# Substitutions in a minibinder against a DUF5333 domain-containing protein

The target is a DUF5333 domain-containing protein from Paracoccaceae.

Target sequence: MKTLKTALAATALALATPATAQEVSQDEVNATLGADPQLWAGLFQLAMAWDIDNNCDSIEPRRIAATSYIFGLYNQARAYGYSRRQIRAFQTADSTEARLRDEVGAYYEANGVVEGNAETYCALGRAEMAAGSPAGQLMRTR

Starting binder sequence: MEEKVSAKELEKLLEAVVEEVEKQGEELTEEDIEDIKMQLAILMKMISGDDSFTKEEVKEIAEIAKKHLQ

Here is the predicted structure of the unmutated complex.
């Protein structure tokens, strides 16, 4: 935690302005957005759908639904009041991508996906579609 | 991320989407265009090895972008 005098340098609470984005580091932005359970669950669903499409030839993305989903997640992040550049940096952060990769991998282990076995990815994709999960709504059978 | 996304293909899609948004009456800033570009790059990452988008898809994407960037 960056505890530089515990924000005591900001002595005038009543004069605090809505210009909060100017004082927030990118690390704080990434931590805040990454801790939002709804936003993070959405990013997880997108990352999983992407990976299933790349590993299963019988499943393809729903292009327009994916577009709506991507912009919707972006707008959820904008509601925090961060700058657009701060949000785009979060979207591409190595830490964001690494965490998504790890969590999708753990989900795969729990659901029978085996690296190098395309049918196990296809089976998960079909299960997600049948459940109507957000990831399943981004996919369709060819 | 640029594994399956050609800079040329992204720029082509971006130009088509921006043109369509402006035809729909929206005036875009440079920041708006950067936002659209990033979200399209994420979309194109999902569409592995695909070529072009149809005019109908571009129109629908533009409507989505317009709705979310105001």
């Amino acid at each position: 935690m960056k505890t530089l005098k515990t924000a005591l340098a900001a002595t005038a609470l009543a004069l605090a302005t809505p210009a909060t984005a100017q004082e927030v580091s990118q690390d704080e932005v990434n931590a805040t957005l990454g801790a939002d359970p709804q936003l993070w669950a959405g990013l997880f669903q997108l990352a999983m759908a992407w990976d299933i499409d790349n590993n299963c030839d019988s499943i393809e993305p729903r292009r327009i639904a994916a577009t709506s989903y991507i912009f919707g997640l972006y707008n959820q992040a904008r509601a925090y009041g961060y700058s657009r550049r701060q949000i785009r940096a979060f979207q591409t952060a190595d830490s964001t991508e690494a965490r998504l990769r790890d969590e999708v991998g753990a989900y795969y282990e729990a659901n029978g996906v085996v690296e190098g076995n395309a049918e196990t990815y296809c089976a998960l994709g079909r299960a997600e579609m049948a459940a109507g999960s957000p990831a399943g709504q981004l996919m369709r059978t060819r | 991320m640029e594994e399956k996304v050609s800079a040329k293909e992204l720029e082509k899609l971006l130009e088509a989407v921006v043109e369509e948004v402006e035809k729909q009456g929206e005036e875009l800033t440079e920041e708006d265009i950067e936002d659209i570009k990033m979200q399209l790059a994420i979309l194109m990452k999902m569409i592995s090895g695909d070529d072009s988008f149809t005019k109908e898809e571009v129109k629908e994407i533009a409507e989505i972008a317009k709705k979310h960037l105001q």

All structures and binding outcomes are predictions drawn from modelled interfaces, not measurements.

## Step 1. Q39G and E57S

The Q39G/E57S mutant has greatly diminished predicted binding relative to the starting design. Binder Q39, in helix 2, lies against target I70, F71 and Y74 and hydrogen-bonds to Q91. Binder E57, in helix 3, forms a salt bridge with target R63 and touches target I64. The variant cannot be placed reliably on the target, so its contacts are unknown. Glycine removes a side chain and tends to destabilize helices, but neither substitution can be singled out.

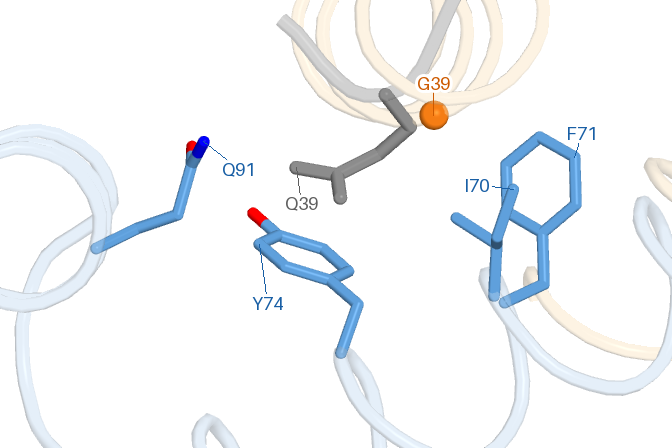
Q39G beside target I70, F71, Y74 and Q91, with the old side chain in gray, the new one in orange and target residues in blue. Only one of the repeated predictions is pictured each time, with dashes for its possible hydrogen bonds; the text goes by what most predictions agree on, which may be fewer bonds.

## Step 2. E34A and K45V

With E34A and K45V in helix 2, predicted binding worsens. Binder K45 rests on target W50 and shares a backbone hydrogen bond with it, whereas the shorter valine hardly reaches the ring. A34 meets target R84, but binder E31, D32 and D35 lose salt bridges to target R84 or R88, although D35 gains one to R78. Either region could be responsible, and the starting sequence remains the working design.

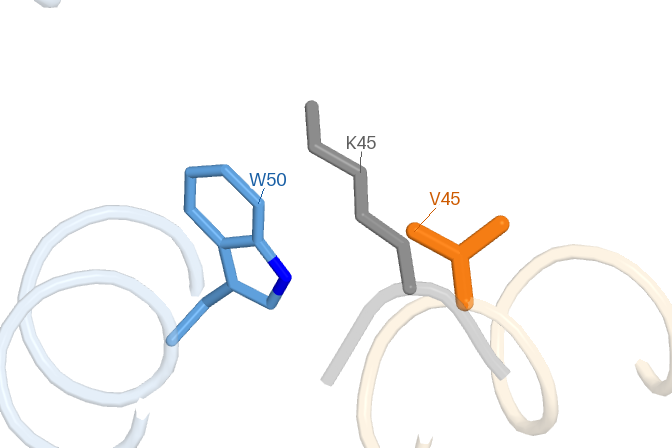
K45V with target W50.

## Step 3. Q39P and I47L

In the modelled complex, the Q39P/I47L variant binds more favorably than the working design. Binder P39 gives up the hydrogen bond to target Q91 but still sits against I70, F71 and Y74, a largely nonpolar patch that may suit its compact ring despite proline's usual cost in a helix. Binder L47 keeps the contact with target R63 and also reaches P61. Nearby, binder D35 gains a salt bridge to target R78, while E31 and D32 lose theirs. The benefit belongs to the pair, and both substitutions are carried forward.

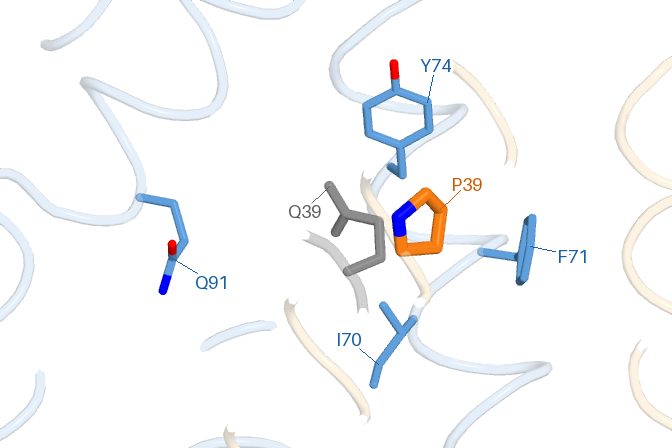
Q39P with target I70, F71, Y74 and Q91.

## Step 4. E57W

E57W gives a large loss of predicted affinity. The tryptophan lies against target R63 and I64 but cannot form the glutamate's salt bridge, and binder I61 loses contact with target I64. The missing charge is one possible cause; another is that the bulky indole disturbs the seating of helix 3.

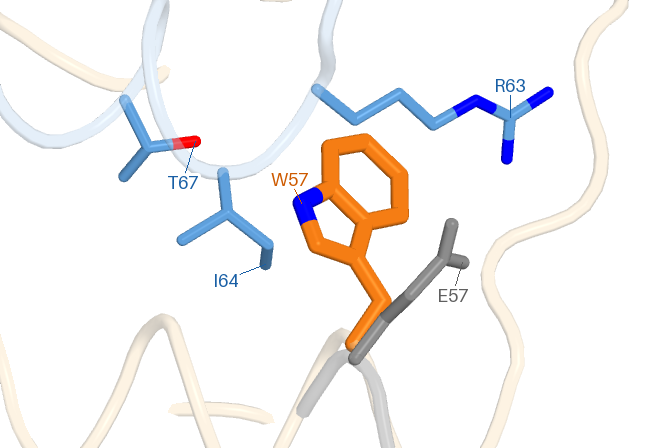
E57W with target R63, I64 and T67.

## Step 5. M38L and F53Y

Applied to the working design, M38L and F53Y are predicted to disfavor binding. In helix 2, L38 touches target Y74 and R88 just as methionine does. In the binder loop between helices 2 and 3, F53 rests against target R63, whereas Y53 only grazes it. The weaker loop contact is a plausible cause, although the shape of leucine may also matter.

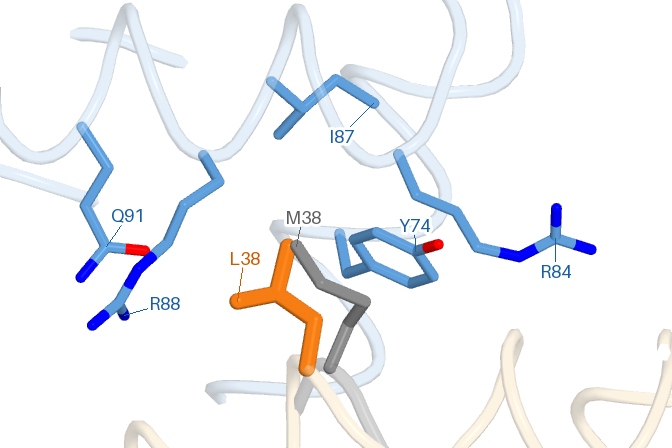
M38L with target Y74, R84, I87, R88 and Q91.

## Step 6. K45H and I64H

The K45H/I64H mutant shows sharply diminished predicted binding. Binder K45 has little contact with target W50 in the working design, and H45 restores both packing and the backbone hydrogen bond. In helix 3, binder H64 meets target T67, S68 and F71 as isoleucine does, while binder I61 loses target I64. These contacts do not readily explain so large a drop, though a polar imidazole may be a poor replacement for isoleucine against F71.

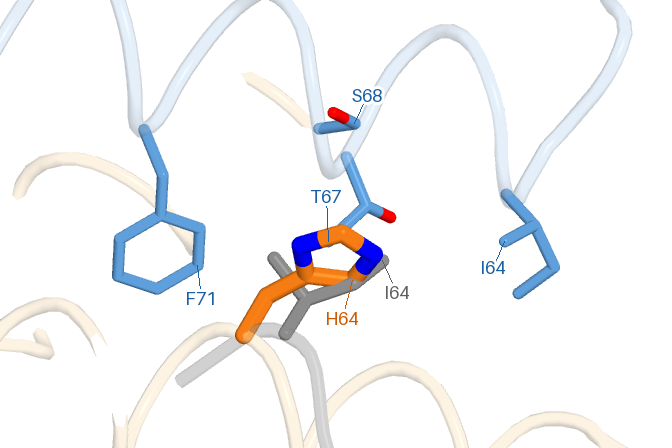
Binder I64H with target I64, T67, S68 and F71.

## Step 7. L43Y

The predicted verdict on L43Y is much worse binding. Binder L43, in helix 2, contacts target I70. Tyrosine keeps that contact and adds packing and a hydrogen bond to target R63, but its neighbors pay for it: binder M46 loses target A66, and binder L47 loses target P61 and R63. The larger ring appears to push the end of helix 2 away from the target.

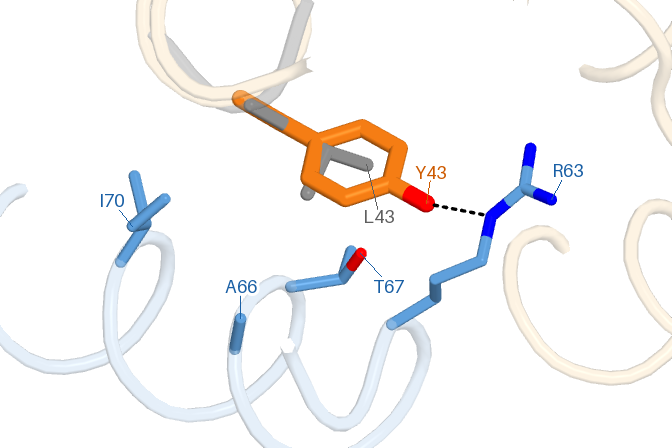
L43Y with target R63, A66, T67 and I70.

## Step 8. E34K and D35S

In complex with the target, the E34K/D35S variant is predicted to bind less favorably than the working design. Binder D35, in helix 2, forms salt bridges with target R78 and R84 and both touches and hydrogen-bonds to Y74. Serine offers only a hydrogen bond to R84, and binder K34 brings a positive charge close to that same arginine. Both substitutions plausibly weaken the match to this basic patch, and a new salt bridge from binder E31 to R84 does not compensate.

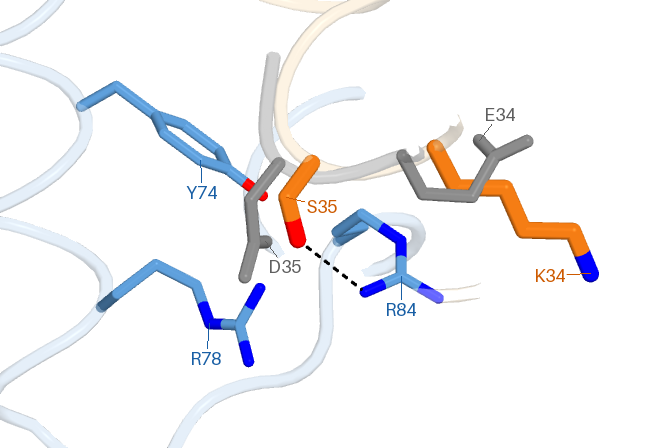
D35S and E34K with target Y74, R78 and R84.

## Step 9. P39W

P39W leads to a steep fall in predicted affinity. Binder W39 still meets target F71 and Y74 but loses I70, and no new contacts appear. That modest change hardly accounts for the result; more likely, a site that accommodates glutamine or proline has too little room for an indole.

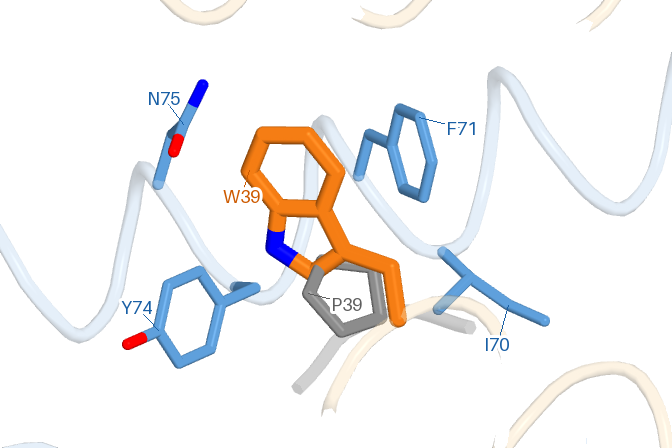
P39W with target I70, F71, Y74 and N75.

## Step 10. E57Q

Introduced into the working design, E57Q is predicted to be roughly binding-neutral and is not retained. Glutamine keeps the contact with target I64 and loses the salt bridge to target R63. That bridge therefore seems dispensable, which suggests that the penalty for E57W arises from bulk or shape rather than lost charge.

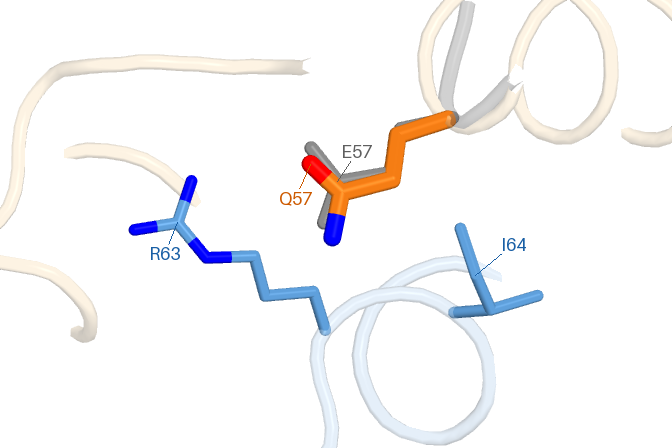
E57Q with target R63 and I64.

## Step 11. E60L

The E60L mutant largely preserves predicted binding. At this helix 3 position, glutamate and leucine both touch only target I64. Binder L40 gains contact with target F71 and binder K45 with target W50, but the more hydrophobic side chain brings no evident advantage, and E60 stays.

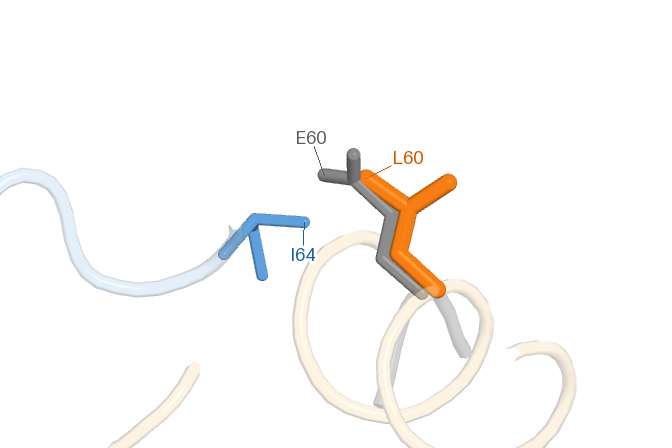
E60L with target I64.

## Step 12. L43W

With L43W in the binder, predicted binding worsens greatly. Tryptophan extends beyond target I70 to P61, R63 and A66. As with L43Y, binder M46 loses target A66 and binder L47 loses target P61 and R63. The repeated pattern suggests that a large aromatic residue here takes over the surface used by its neighbors and fits it less well.

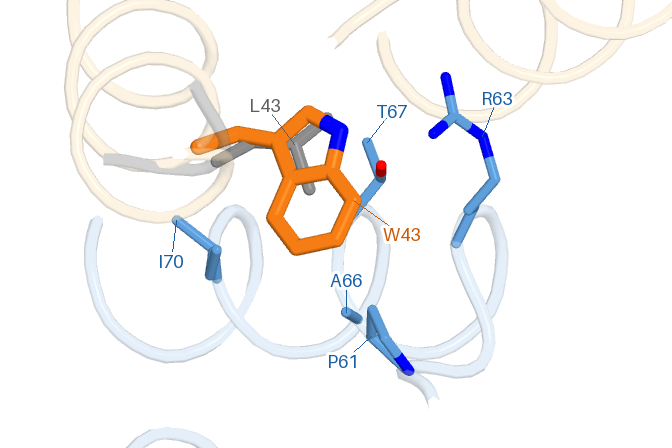
L43W with target P61, R63, A66, T67 and I70.

## Step 13. D35E

In the modelled complex, the D35E variant binds more favorably than the working design. Glutamate retains the salt bridges to target R78 and R84 and the packing and hydrogen bond with Y74, and adds a backbone hydrogen bond with Y74. Binder E31 now forms a salt bridge with target R84, binder I36 reaches target F71, and binder M38 reaches target I87. The extra methylene probably lets the carboxylate engage the arginines while helix 2 settles more comfortably, and glutamate is also the better helix former. D35E is carried forward.

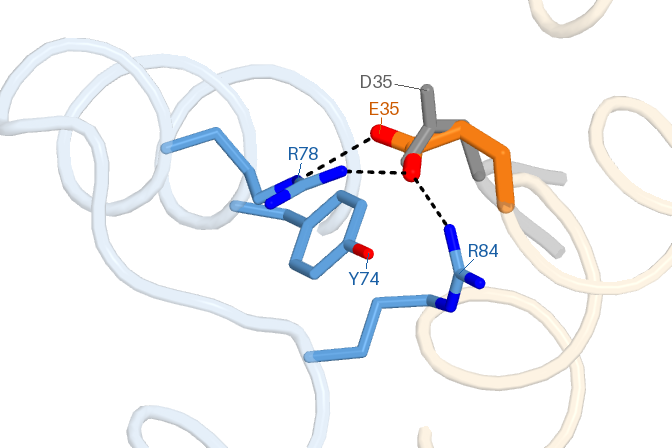
D35E with target Y74, R78 and R84.

## Step 14. S52W and I64L

S52W and I64L together give a large loss of predicted affinity. Binder S52, in the loop, scarcely meets target R63, and W52 gains a backbone hydrogen bond with it. Binder L64 keeps target T67 and S68 but loses F71, as does the adjacent binder A65. Binder E35 also loses a hydrogen bond to target Y74, and binder M46 loses target P61. Poorer coverage of F71 may contribute, but the bulky loop residue could equally be shifting the binder.

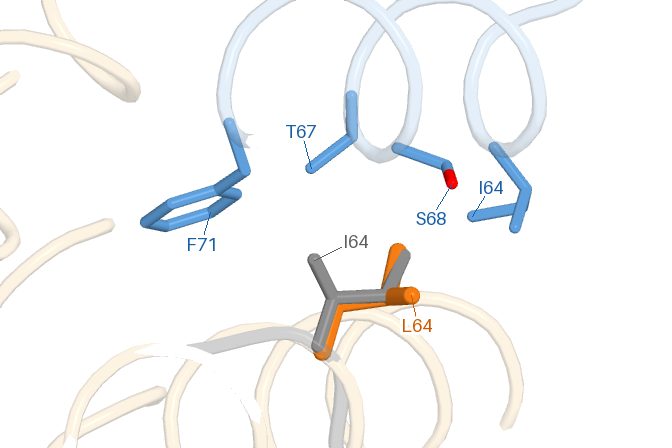
Binder I64L with target I64, T67, S68 and F71.

## Step 15. E60Q

Applied to the working design, E60Q leaves predicted binding about unchanged and is not retained. Glutamine touches target I64 as glutamate does, and no other contact changes. The charge of binder E60, which has no salt-bridge partner on the target, appears to matter little.

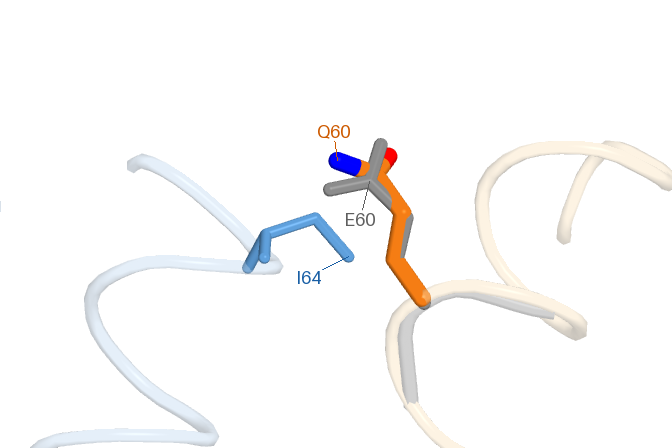
E60Q with target I64.

## Step 16. E31Y and E35Q

The E31Y/E35Q mutant has strongly diminished predicted binding. Binder E31 in helix 2 pairs with target R84, and binder E35 with R78 and R84. Both replacements hydrogen-bond to target R78, and Q35 keeps a hydrogen bond to Y74, but neither can form a salt bridge. Binder I36 also loses target F71. Although binder E34 takes up a salt bridge with R84, neutral hydrogen bonds seem a poor exchange for carboxylates at this patch.

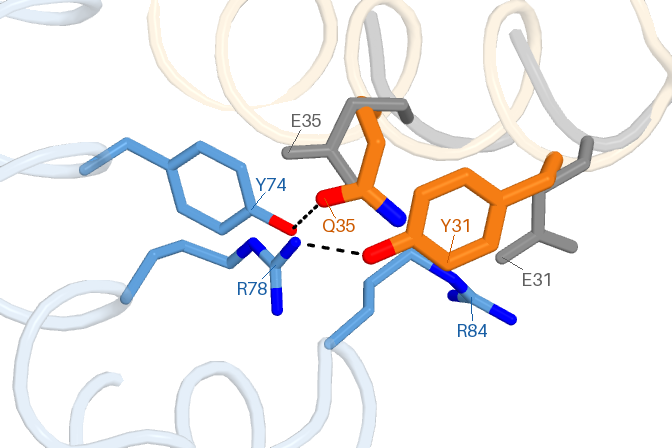
E35Q and E31Y with target Y74, R78 and R84.

## Step 17. F53D

For F53D, the predicted verdict is far weaker binding. The phenyl ring of binder F53 lies against target R63. Aspartate might seem a natural partner for arginine, yet it makes no persistent target contact, and binder E35 loses a hydrogen bond to target Y74. The ring probably supplies a packing surface, and perhaps support for the loop, that a short acid cannot.

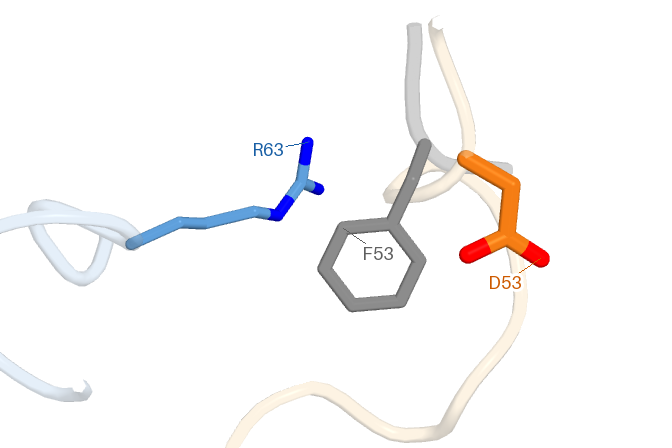
F53D with target R63.

## Step 18. E31Q and P39L

The E31Q/P39L variant is predicted to bind much less favorably than the working design. Binder Q31 loses the salt bridge to target R84 and only brushes R78. Binder L39 adds target I70 to the F71 and Y74 contacts that proline makes in this design. However, the contacts of binder I36 with target F71 and binder M38 with target I87 disappear, along with the salt bridge from binder E35 to R84. Lost charge, added bulk or both may unseat this part of helix 2.

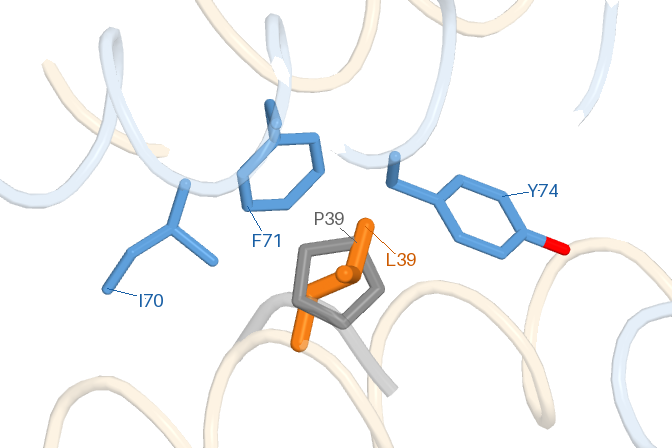
P39L with target I70, F71 and Y74.

## Step 19. E60A

E60A yields approximate parity in predicted affinity and is not retained. Even alanine touches target I64, and binder M38 gains a contact with target Q91. Together with E60L and E60Q, this suggests that binder position 60 contributes little specific recognition.

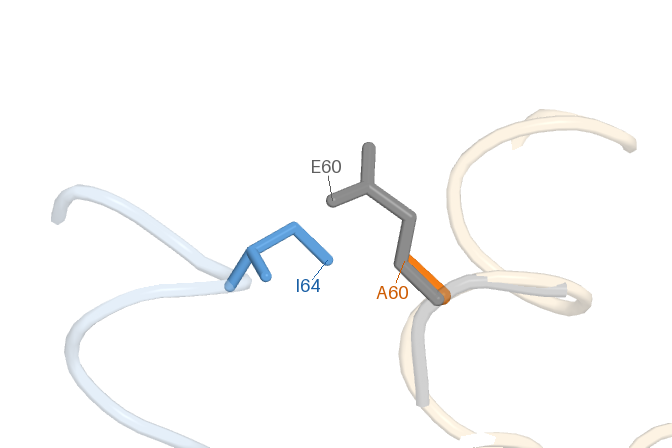
E60A with target I64.

## Final design and predicted preferences

The best design overall carries D35E, Q39P and I47L. It has a confidently modelled interface and is predicted to bind better than the starting design.

Final binder sequence: MEEKVSAKELEKLLEAVVEEVEKQGEELTEEDIEEIKMPLAILMKMLSGDDSFTKEEVKEIAEIAKKHLQ

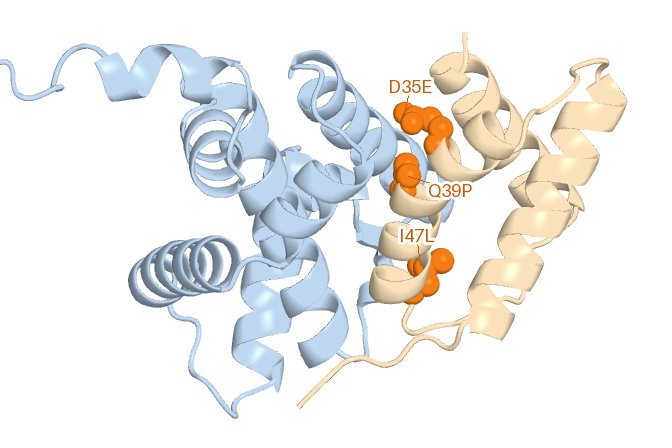
The final complex, with the target in pale blue, the binder in pale orange and side chains that differ from the start as orange spheres.

The predictions favor acidic side chains facing target R78 and R84. Glutamate is preferred to aspartate at binder position 35, where it also engages target Y74, and binder E31 adds to the pairing with R84. Variants that neutralize these positions or place lysine at 34 fare worse, though each carries a second substitution.

Against target T67, I70, F71 and Y74, the predictions favor nonpolar residues of modest size: binder P39, L43 and I64, supported by I36 and M38. Binder M46 and L47 continue this surface toward target P61. Proline at 39 and leucine at 47 are supported as a pair, and isoleucine at 64 only by double substitutions.

At target R63, the phenyl ring of binder F53 appears to matter more than the charge of E57, which can be glutamine. Binder position 60 accepts glutamate, glutamine, leucine or alanine. The predictions most clearly disfavor aspartate at 53, tyrosine at 43, and tryptophan at 39, 43 or 57, even where a larger residue touches more of the target.